Mutating a minibinder against a DUF4873 domain

The site on this DUF4873 domain-containing protein from an Actinomycetes bacterium poses a problem of mixed chemistry. Its strands and loops expose hydrophobic side chains among polar and charged ones, so a binder has to cover the former without leaving the latter buried and unpartnered. Nothing here is measured: the structures and all changes in binding come from computation.

Target sequence: MSSYVGPAQLVLPDHTCEVEVNLHEFVDLTDALQSHWRGVVMNASFEPAEVVEVHIRIPGRGEAPASLAARRLVGNGLPPFRAS

Starting 94-residue binder: DKKIDFKEFKKDLEIIGKFKKIVKKLVSKFEKGEKITKKEIDEAVEEMEKALNILNEYDEKDDDPFAKFFRTIFHPSFVALDIIEKAYLKQKKN

The two are predicted to dock like this:
Amino acid sequence: MSSYVGPAQLVLPDHTCEVEVNLHEFVDLTDALQSHWRGVVMNASFEPAEVVEVHIRIPGRGEAPASLAARRLVGNGLPPFRAS
Amino acid sequence: DKKIDFKEFKKDLEIIGKFKKIVKKLVSKFEKGEKITKKEIDEAVEEMEKALNILNEYDEKDDDPFAKFFRTIFHPSFVALDIIEKAYLKQKKN
């Protein structure tokens, strides 16, 4: 079980923001080789009006795609803090 | 004197339980077709953030029964909130 609290880059379609995130990995109960991850952007300076597909990039660790709904992050597969 | 573990567990349970209760209230409103406000969503997300902090405190011990218990409460509530908030955002565009 893994988590990450700290700085990250929120990669949007047209720009990138420096953010603080709180992420948590959950292992799929029916397939232990699959995981998903959830989290929140703690210091968002804006809240998008719709669900936006983004990437979360963690310096020196990795990058993973996610859905951003207001401040909530929903990702499938490996979280960005579990590089490669 | 030596109730720190139970006292801490009770505090943590109250925090995670509050998140579940708020989401359960939103689920009920959603099922009835009642309008959910941005304020209600924001309050639920704030409580979710507190609950995530609790999960992170227990995360270092994979086989910790408290961590496993808290995760079984948290995850269904997060999934429900995800569905509700996404529905809220779609309604807002129209």
């Amino acid at each position: 079980m893994s988590s990450y609290v700290g700085p990250a880059q929120l990669v949007l379609p047209d720009h990138t923001c420096e953010v603080e995130v709180n992420l948590h990995e959950f292992v799929d109960l029916t397939d232990a080789l699959q995981s998903h991850w959830r989290g929140v952007v703690m210091n968002a300076s804006f809240e998008p009006a719709e669900v936006v597909e983004v990437h979360i990039r963690i310096p020196g660790r990795g990058e993973a795609p996610a859905s951003l709904a207001a401040r909530r992050l929903v990702g499938n597969g490996l979280p960005p803090f579990r590089a490669s | 004197d030596k109730k720190i573990d139970f006292k801490e567990f009770k505090k943590d349970l109250e925090i995670i339980g509050k998140f579940k209760k708020i989401v359960k209230k939103l689920v009920s409103k959603f099922e009835k077709g009642e309008k959910i406000t941005k304020k209600e969503i924001d309050e639920a997300v704030e409580e979710m953030e507190k609950a995530l902090n609790i999960l992170n405190e227990y995360d270092e011990k994979d086989d910790d029964p408290f961590a496993k218990f808290f995760r079984t409460i948290f995850h269904p509530s997060f999934v429900a909130l995800d569905i509700i908030e996404k529905a809220y955002l779609k309604q807002k565009k129209n």

The binder meets the target with helices 2 and 3. All mutations are in the binder, and each variant is compared with the parent sequence, meaning the best design up to that point.

F74→Y/L81→V is predicted to be very harmful. In the parent, these helix 3 residues rest against target F26 and R72, respectively. The variant has no reliable pose, so either the added hydroxyl or the shorter side chain could be responsible.

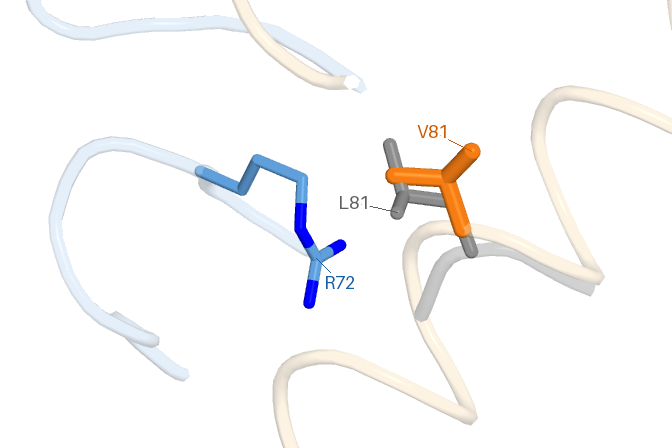
L81→V near target R72, overlaid on the parent pose, with the old side chain gray, the new one orange and target residues blue, as in all close-ups. Dashes in these pictures mark polar contacts in a single prediction; the discussion ignores those that don't recur across predictions.

E49→W/E85→W underperforms badly in silico. The glutamates, on helices 2 and 3, form salt bridges with target R71 and R72, respectively. Tryptophan removes both charges and adds bulk, which may explain why no convincing complex emerges.

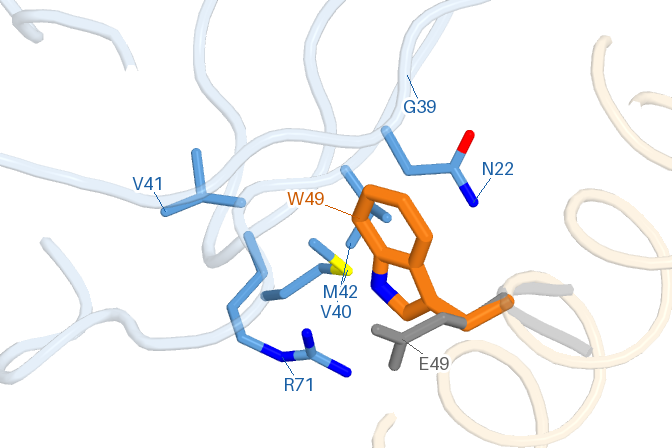
E49→W overlaid on the parent pose, near target N22, V40 and R71.

With F78→R/L89→V, predicted binding is sharply reduced. On helix 3, F78 lies against target R38 and V74, and L89 against target A69. Putting an arginine beside another could be repulsive, but the pose is uncertain and the valine may also contribute.

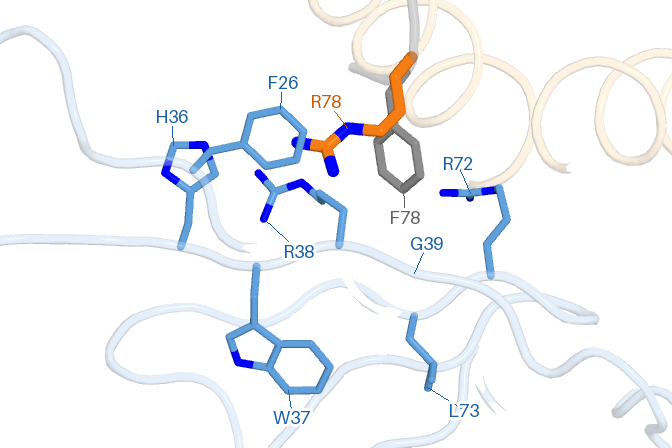
F78→R overlaid on the parent pose, near target F26, R38 and R72.

N56→R is predicted to diminish binding. This helix 2 asparagine hydrogen-bonds to target S3, N22 and H24. Arginine keeps the N22 bond and leans on target S3 and V5, while binder L55 gains contact with target H24. In this background, the extra packing apparently does not repay the lost hydrogen bonds.

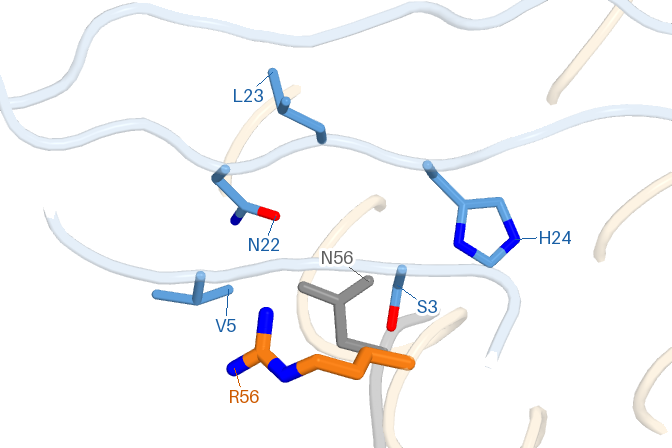
N56→R with target S3, V5, N22 and H24.

The modelled interface deteriorates severely with E49→V/N56→Y/L81→E/D82→Y. Together these remove the salt bridges to target R71 and R72, replace the hydrogen-bonding asparagine and put a charge where leucine met target R72. Without a dependable pose, the costs cannot be separated.

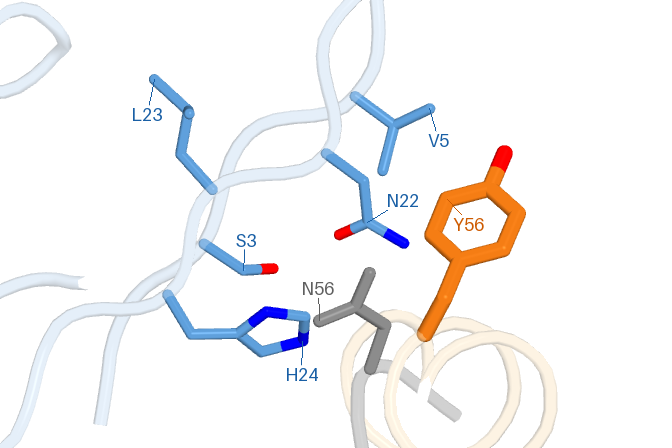
N56→Y with target S3, N22 and H24.

N53→D underperforms in silico. The parent's asparagine, on helix 2, hydrogen-bonds to target N22. Aspartate is similar in shape but charged, and its side chain cannot donate a hydrogen bond. That is a plausible cause, though the variant cannot be placed with confidence.

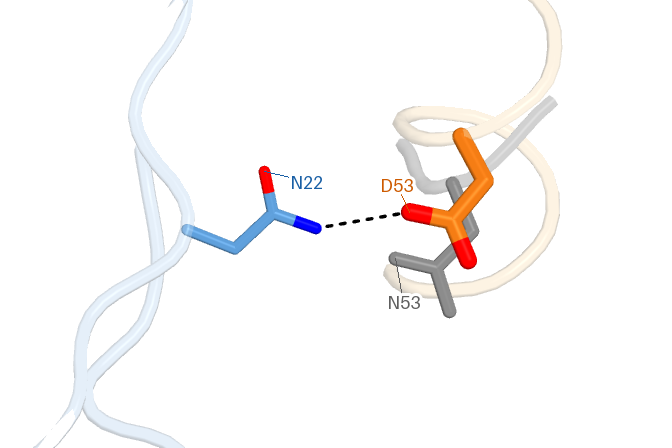
N53→D with target N22.

L52→M/D62→A/R71→W/K93→V is predicted to be harmful. On helix 2, L52 nestles against target N22, H24 and G39. Binder D62 is in a loop with no lasting target contact, and binder R71 and K93 on helix 3 only graze the target. Position 52 is the natural suspect, but no trustworthy pose supports that guess.

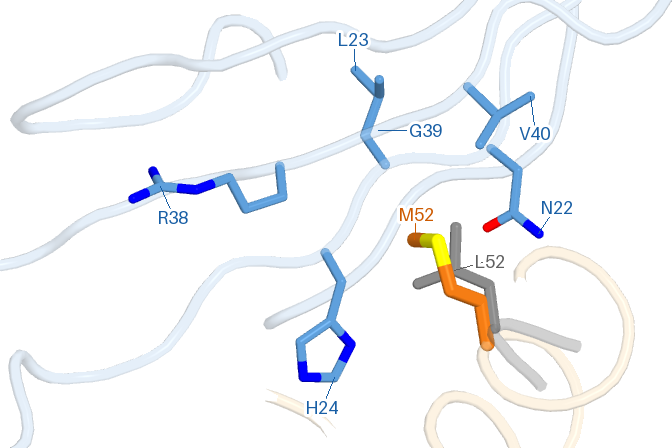
L52→M with target N22, H24 and G39.

Predicted binding is reduced by D59→P/L81→I. D59 on helix 2 touches target S2 and H24, and L81 touches target R72. Proline may distort the helix, and isoleucine branches closer to the backbone than leucine, but the binding geometry is unresolved.

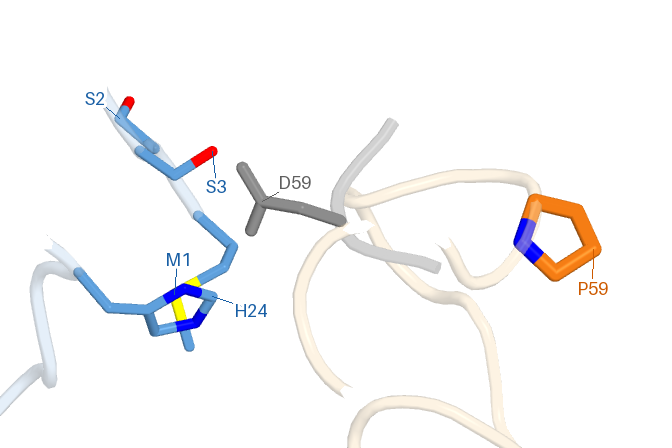
D59→P overlaid on the parent pose, near target S2 and H24.

V45→T/E46→D/E49→S/N56→R outperforms the parent in silico. Along helix 2, position 45 shifts from target R72 to V40 and R71. D46 forms a salt bridge with target R71, which E46 only brushed, and S49 gives up its predecessor's bridge to that arginine for hydrogen bonds with target N22, including a backbone bond. R56 lies against target S3 and V5, and binder D59 gains a hydrogen bond to target H24.

Since N56→R underperforms alone, its companions probably either compensate for it or change its setting. All four mutations enter the parent sequence.

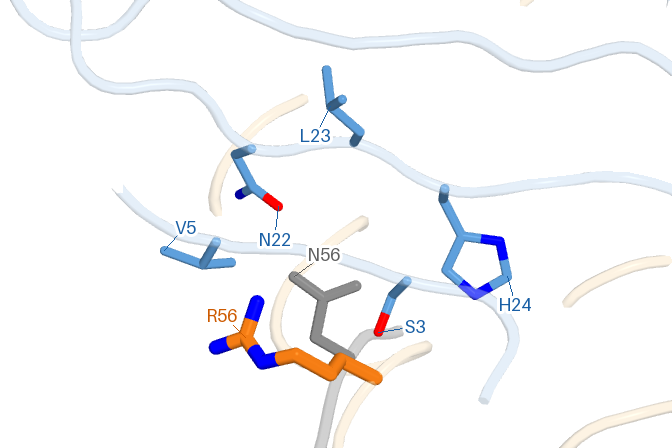
N56→R with target S3, V5, N22 and H24.

E57→K/E85→T is predicted to boost binding, and both mutations are kept. Position 57 on helix 2 has no persistent target contact before or after. T85 loses the salt bridge to target R72 but fits against that residue and A69, while binder H75 loses touch with target F26 and H36. These contacts do not readily explain the gain.

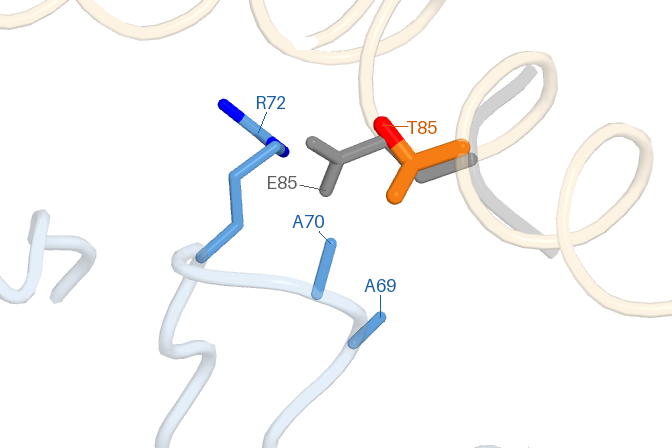
E85→T with target A69 and R72.

The modelled interface deteriorates with R56→Y. Tyrosine still covers target S3 and V5 but lacks the hydrogen bond to target N22 that arginine makes in this parent. Binder S49 loses its bonds to N22 too. Some packing is gained elsewhere, so the weakened polar network seems the likeliest cause.

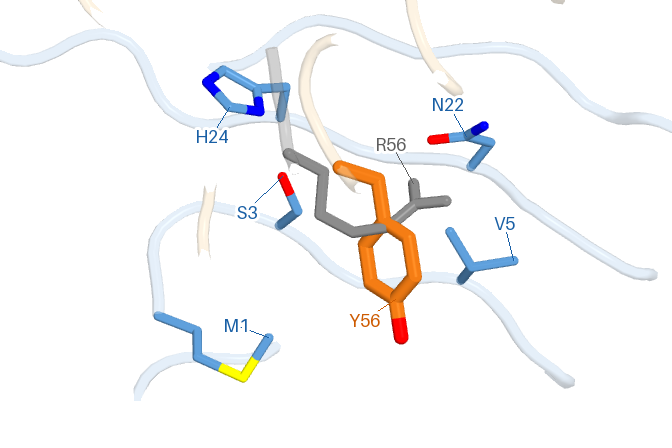
R56→Y with target S3, V5 and N22.

L55→P/L81→Y is predicted to diminish binding greatly. L55 on helix 2 sits against target H24 and F26, whereas proline only skims H24. Y81 still reaches target R72, but the binder shifts and its D59 loses the bond to target H24. A proline-distorted helix would fit this picture, although the tyrosine is not excluded.

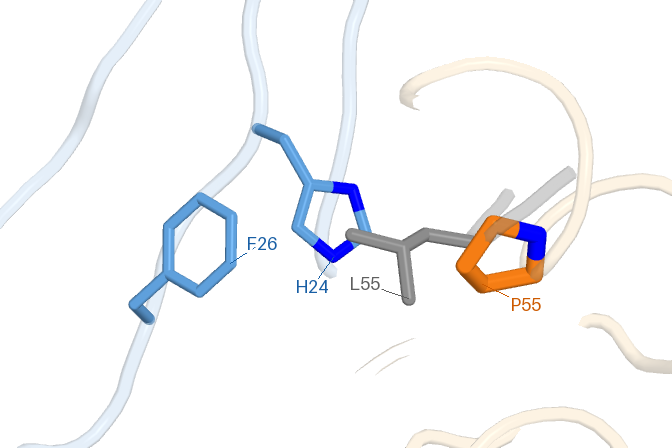
L55→P with target H24 and F26.

For D46→K/L55→T, predicted binding is greatly reduced, and the model settles on no clear pose. Lysine puts a positive charge where aspartate paired with target R71, and threonine offers less hydrophobic surface to target H24 and F26. Either could be costly.

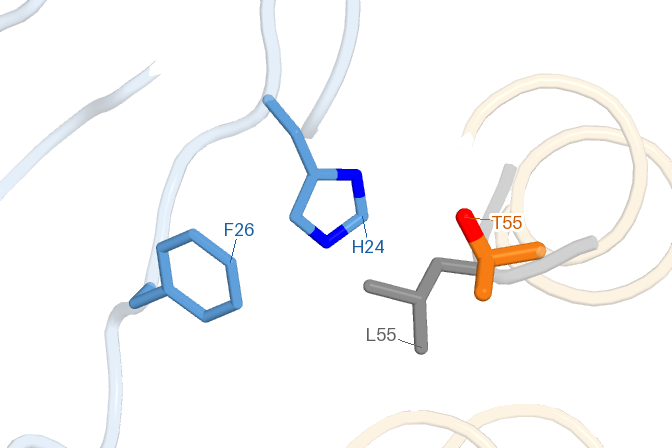
L55→T with target H24 and F26.

S49→R/L81→N underperforms by a wide margin in silico. R49 trades serine's hydrogen bonds with target N22 for contact with target V40 and M42, and brings its charge close to target R71. N81 still touches target R72. Lost bonds and repulsion are a reasonable explanation, though the leucine is lost at the same time.

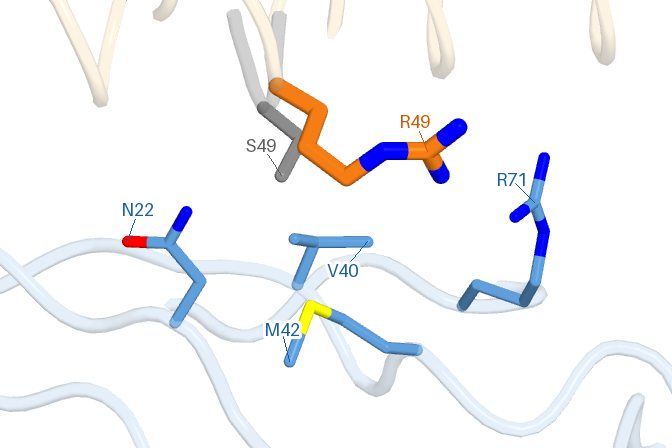
S49→R with target N22, V40, M42 and R71.

L52→E is predicted to be strongly harmful. Leucine rests on target N22, whereas glutamate makes only glancing contact with target N22, H24, R38 and G39. Binder D82 also loses its salt bridge to target R38. The likely problem is a charge inside the interface with no firm partner.

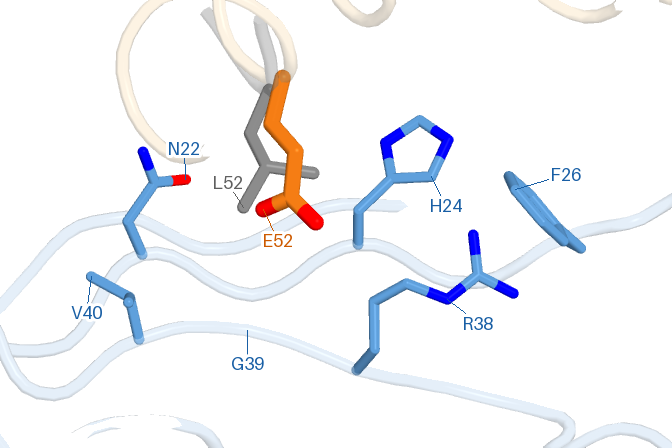
L52→E with target N22, H24, R38 and G39.

With S49→A/L52→R/R56→Y/T85→V, the modelled interface deteriorates drastically. The first three positions all contact target N22 in the parent, and T85 meets target A69 and R72. No credible pose remains to inspect, but the result agrees with the earlier losses from tyrosine at 56 and a charge at 52.

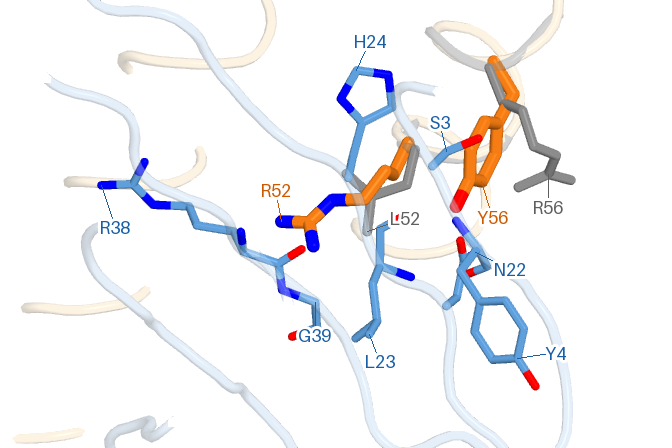
R56→Y/L52→R overlaid on the parent pose, near target S3, N22, H24 and R38.

T45→E leaves predicted binding essentially unchanged. Threonine touches target V40 and R71, while glutamate lies along target R71 and R72, forming a salt bridge and a hydrogen bond to the backbone of R71. Contact with target V40 is lost at binder positions 45 and 48, perhaps cancelling the gain. The parent keeps T45.

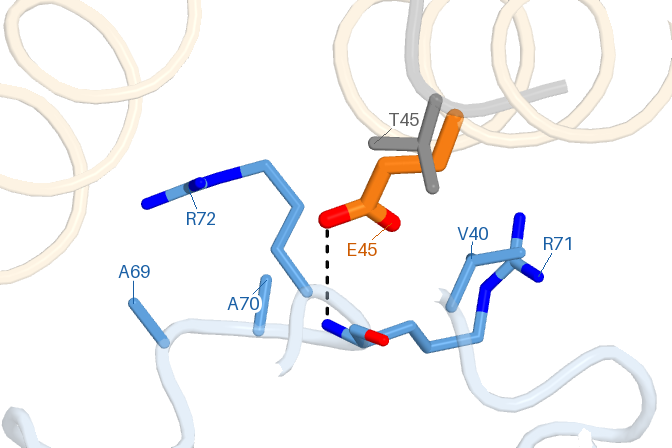
T45→E with target V40, R71 and R72.

M48→E is predicted to be helpful and is kept. This helix 2 methionine lies against target V40 and R72. Glutamate retains the V40 contact and forms a salt bridge with R72, and binder L81 gains a backbone hydrogen bond to that arginine. The charge probably pays off because it finds a partner while packing is preserved.

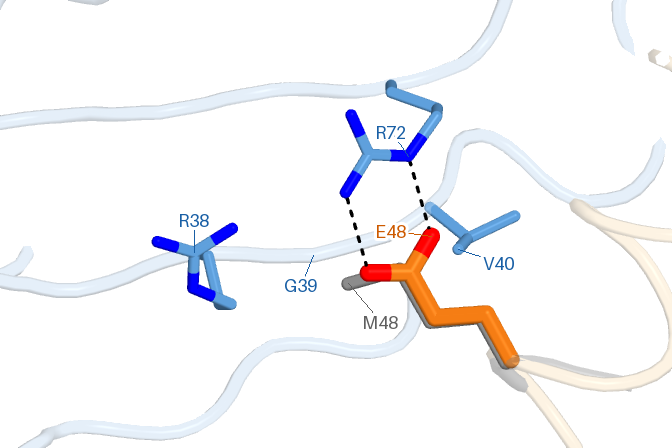
M48→E with target V40 and R72.

The best design overall carries V45→T/E46→D/M48→E/E49→S/N56→R/E57→K/E85→T. It far outperforms the start in silico, and its interface is predicted with confidence.

Final sequence: DKKIDFKEFKKDLEIIGKFKKIVKKLVSKFEKGEKITKKEIDEATDEESKALNILRKYDEKDDDPFAKFFRTIFHPSFVALDIITKAYLKQKKN

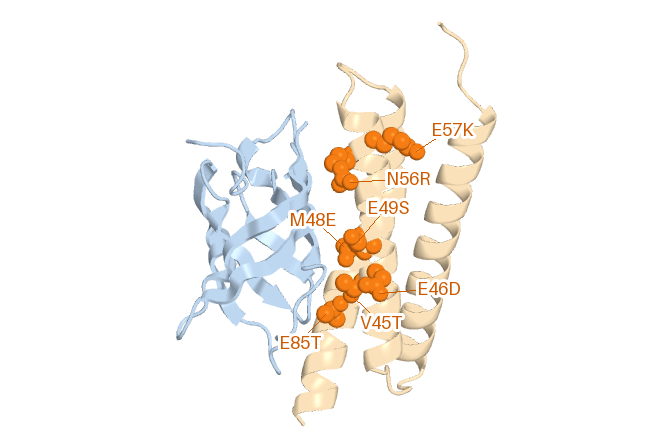
The final complex, with the target pale blue, the binder pale orange and side chains that differ from the start as orange spheres.

The predictions favor acidic side chains placed to meet the target's arginines: binder D42 and D46 with target R71, binder E48 with target R72, and binder D82 with target R38 and R72. Of these, only E48 is tested alone, and the neutral result at position 45 suggests that a further salt bridge need not help. Around target N22, they favor hydrogen-bonding groups, supplied by binder S49, N53 and R56, although the arginine is favored only alongside other helix 2 mutations.

Hydrophobic cover for target H24, F26 and the arginine stems comes from binder L52, L55, F78 and L81, while binder T45, T85 and L89 meet the small nonpolar residues of the target, V40 or A69. The clearest things to avoid are glutamate at 52, aspartate at 53 and tyrosine at 56. Prolines in helix 2, positive charges facing target arginines and replacements of L81 also look unfavorable in the models, but that evidence comes only from combined mutations.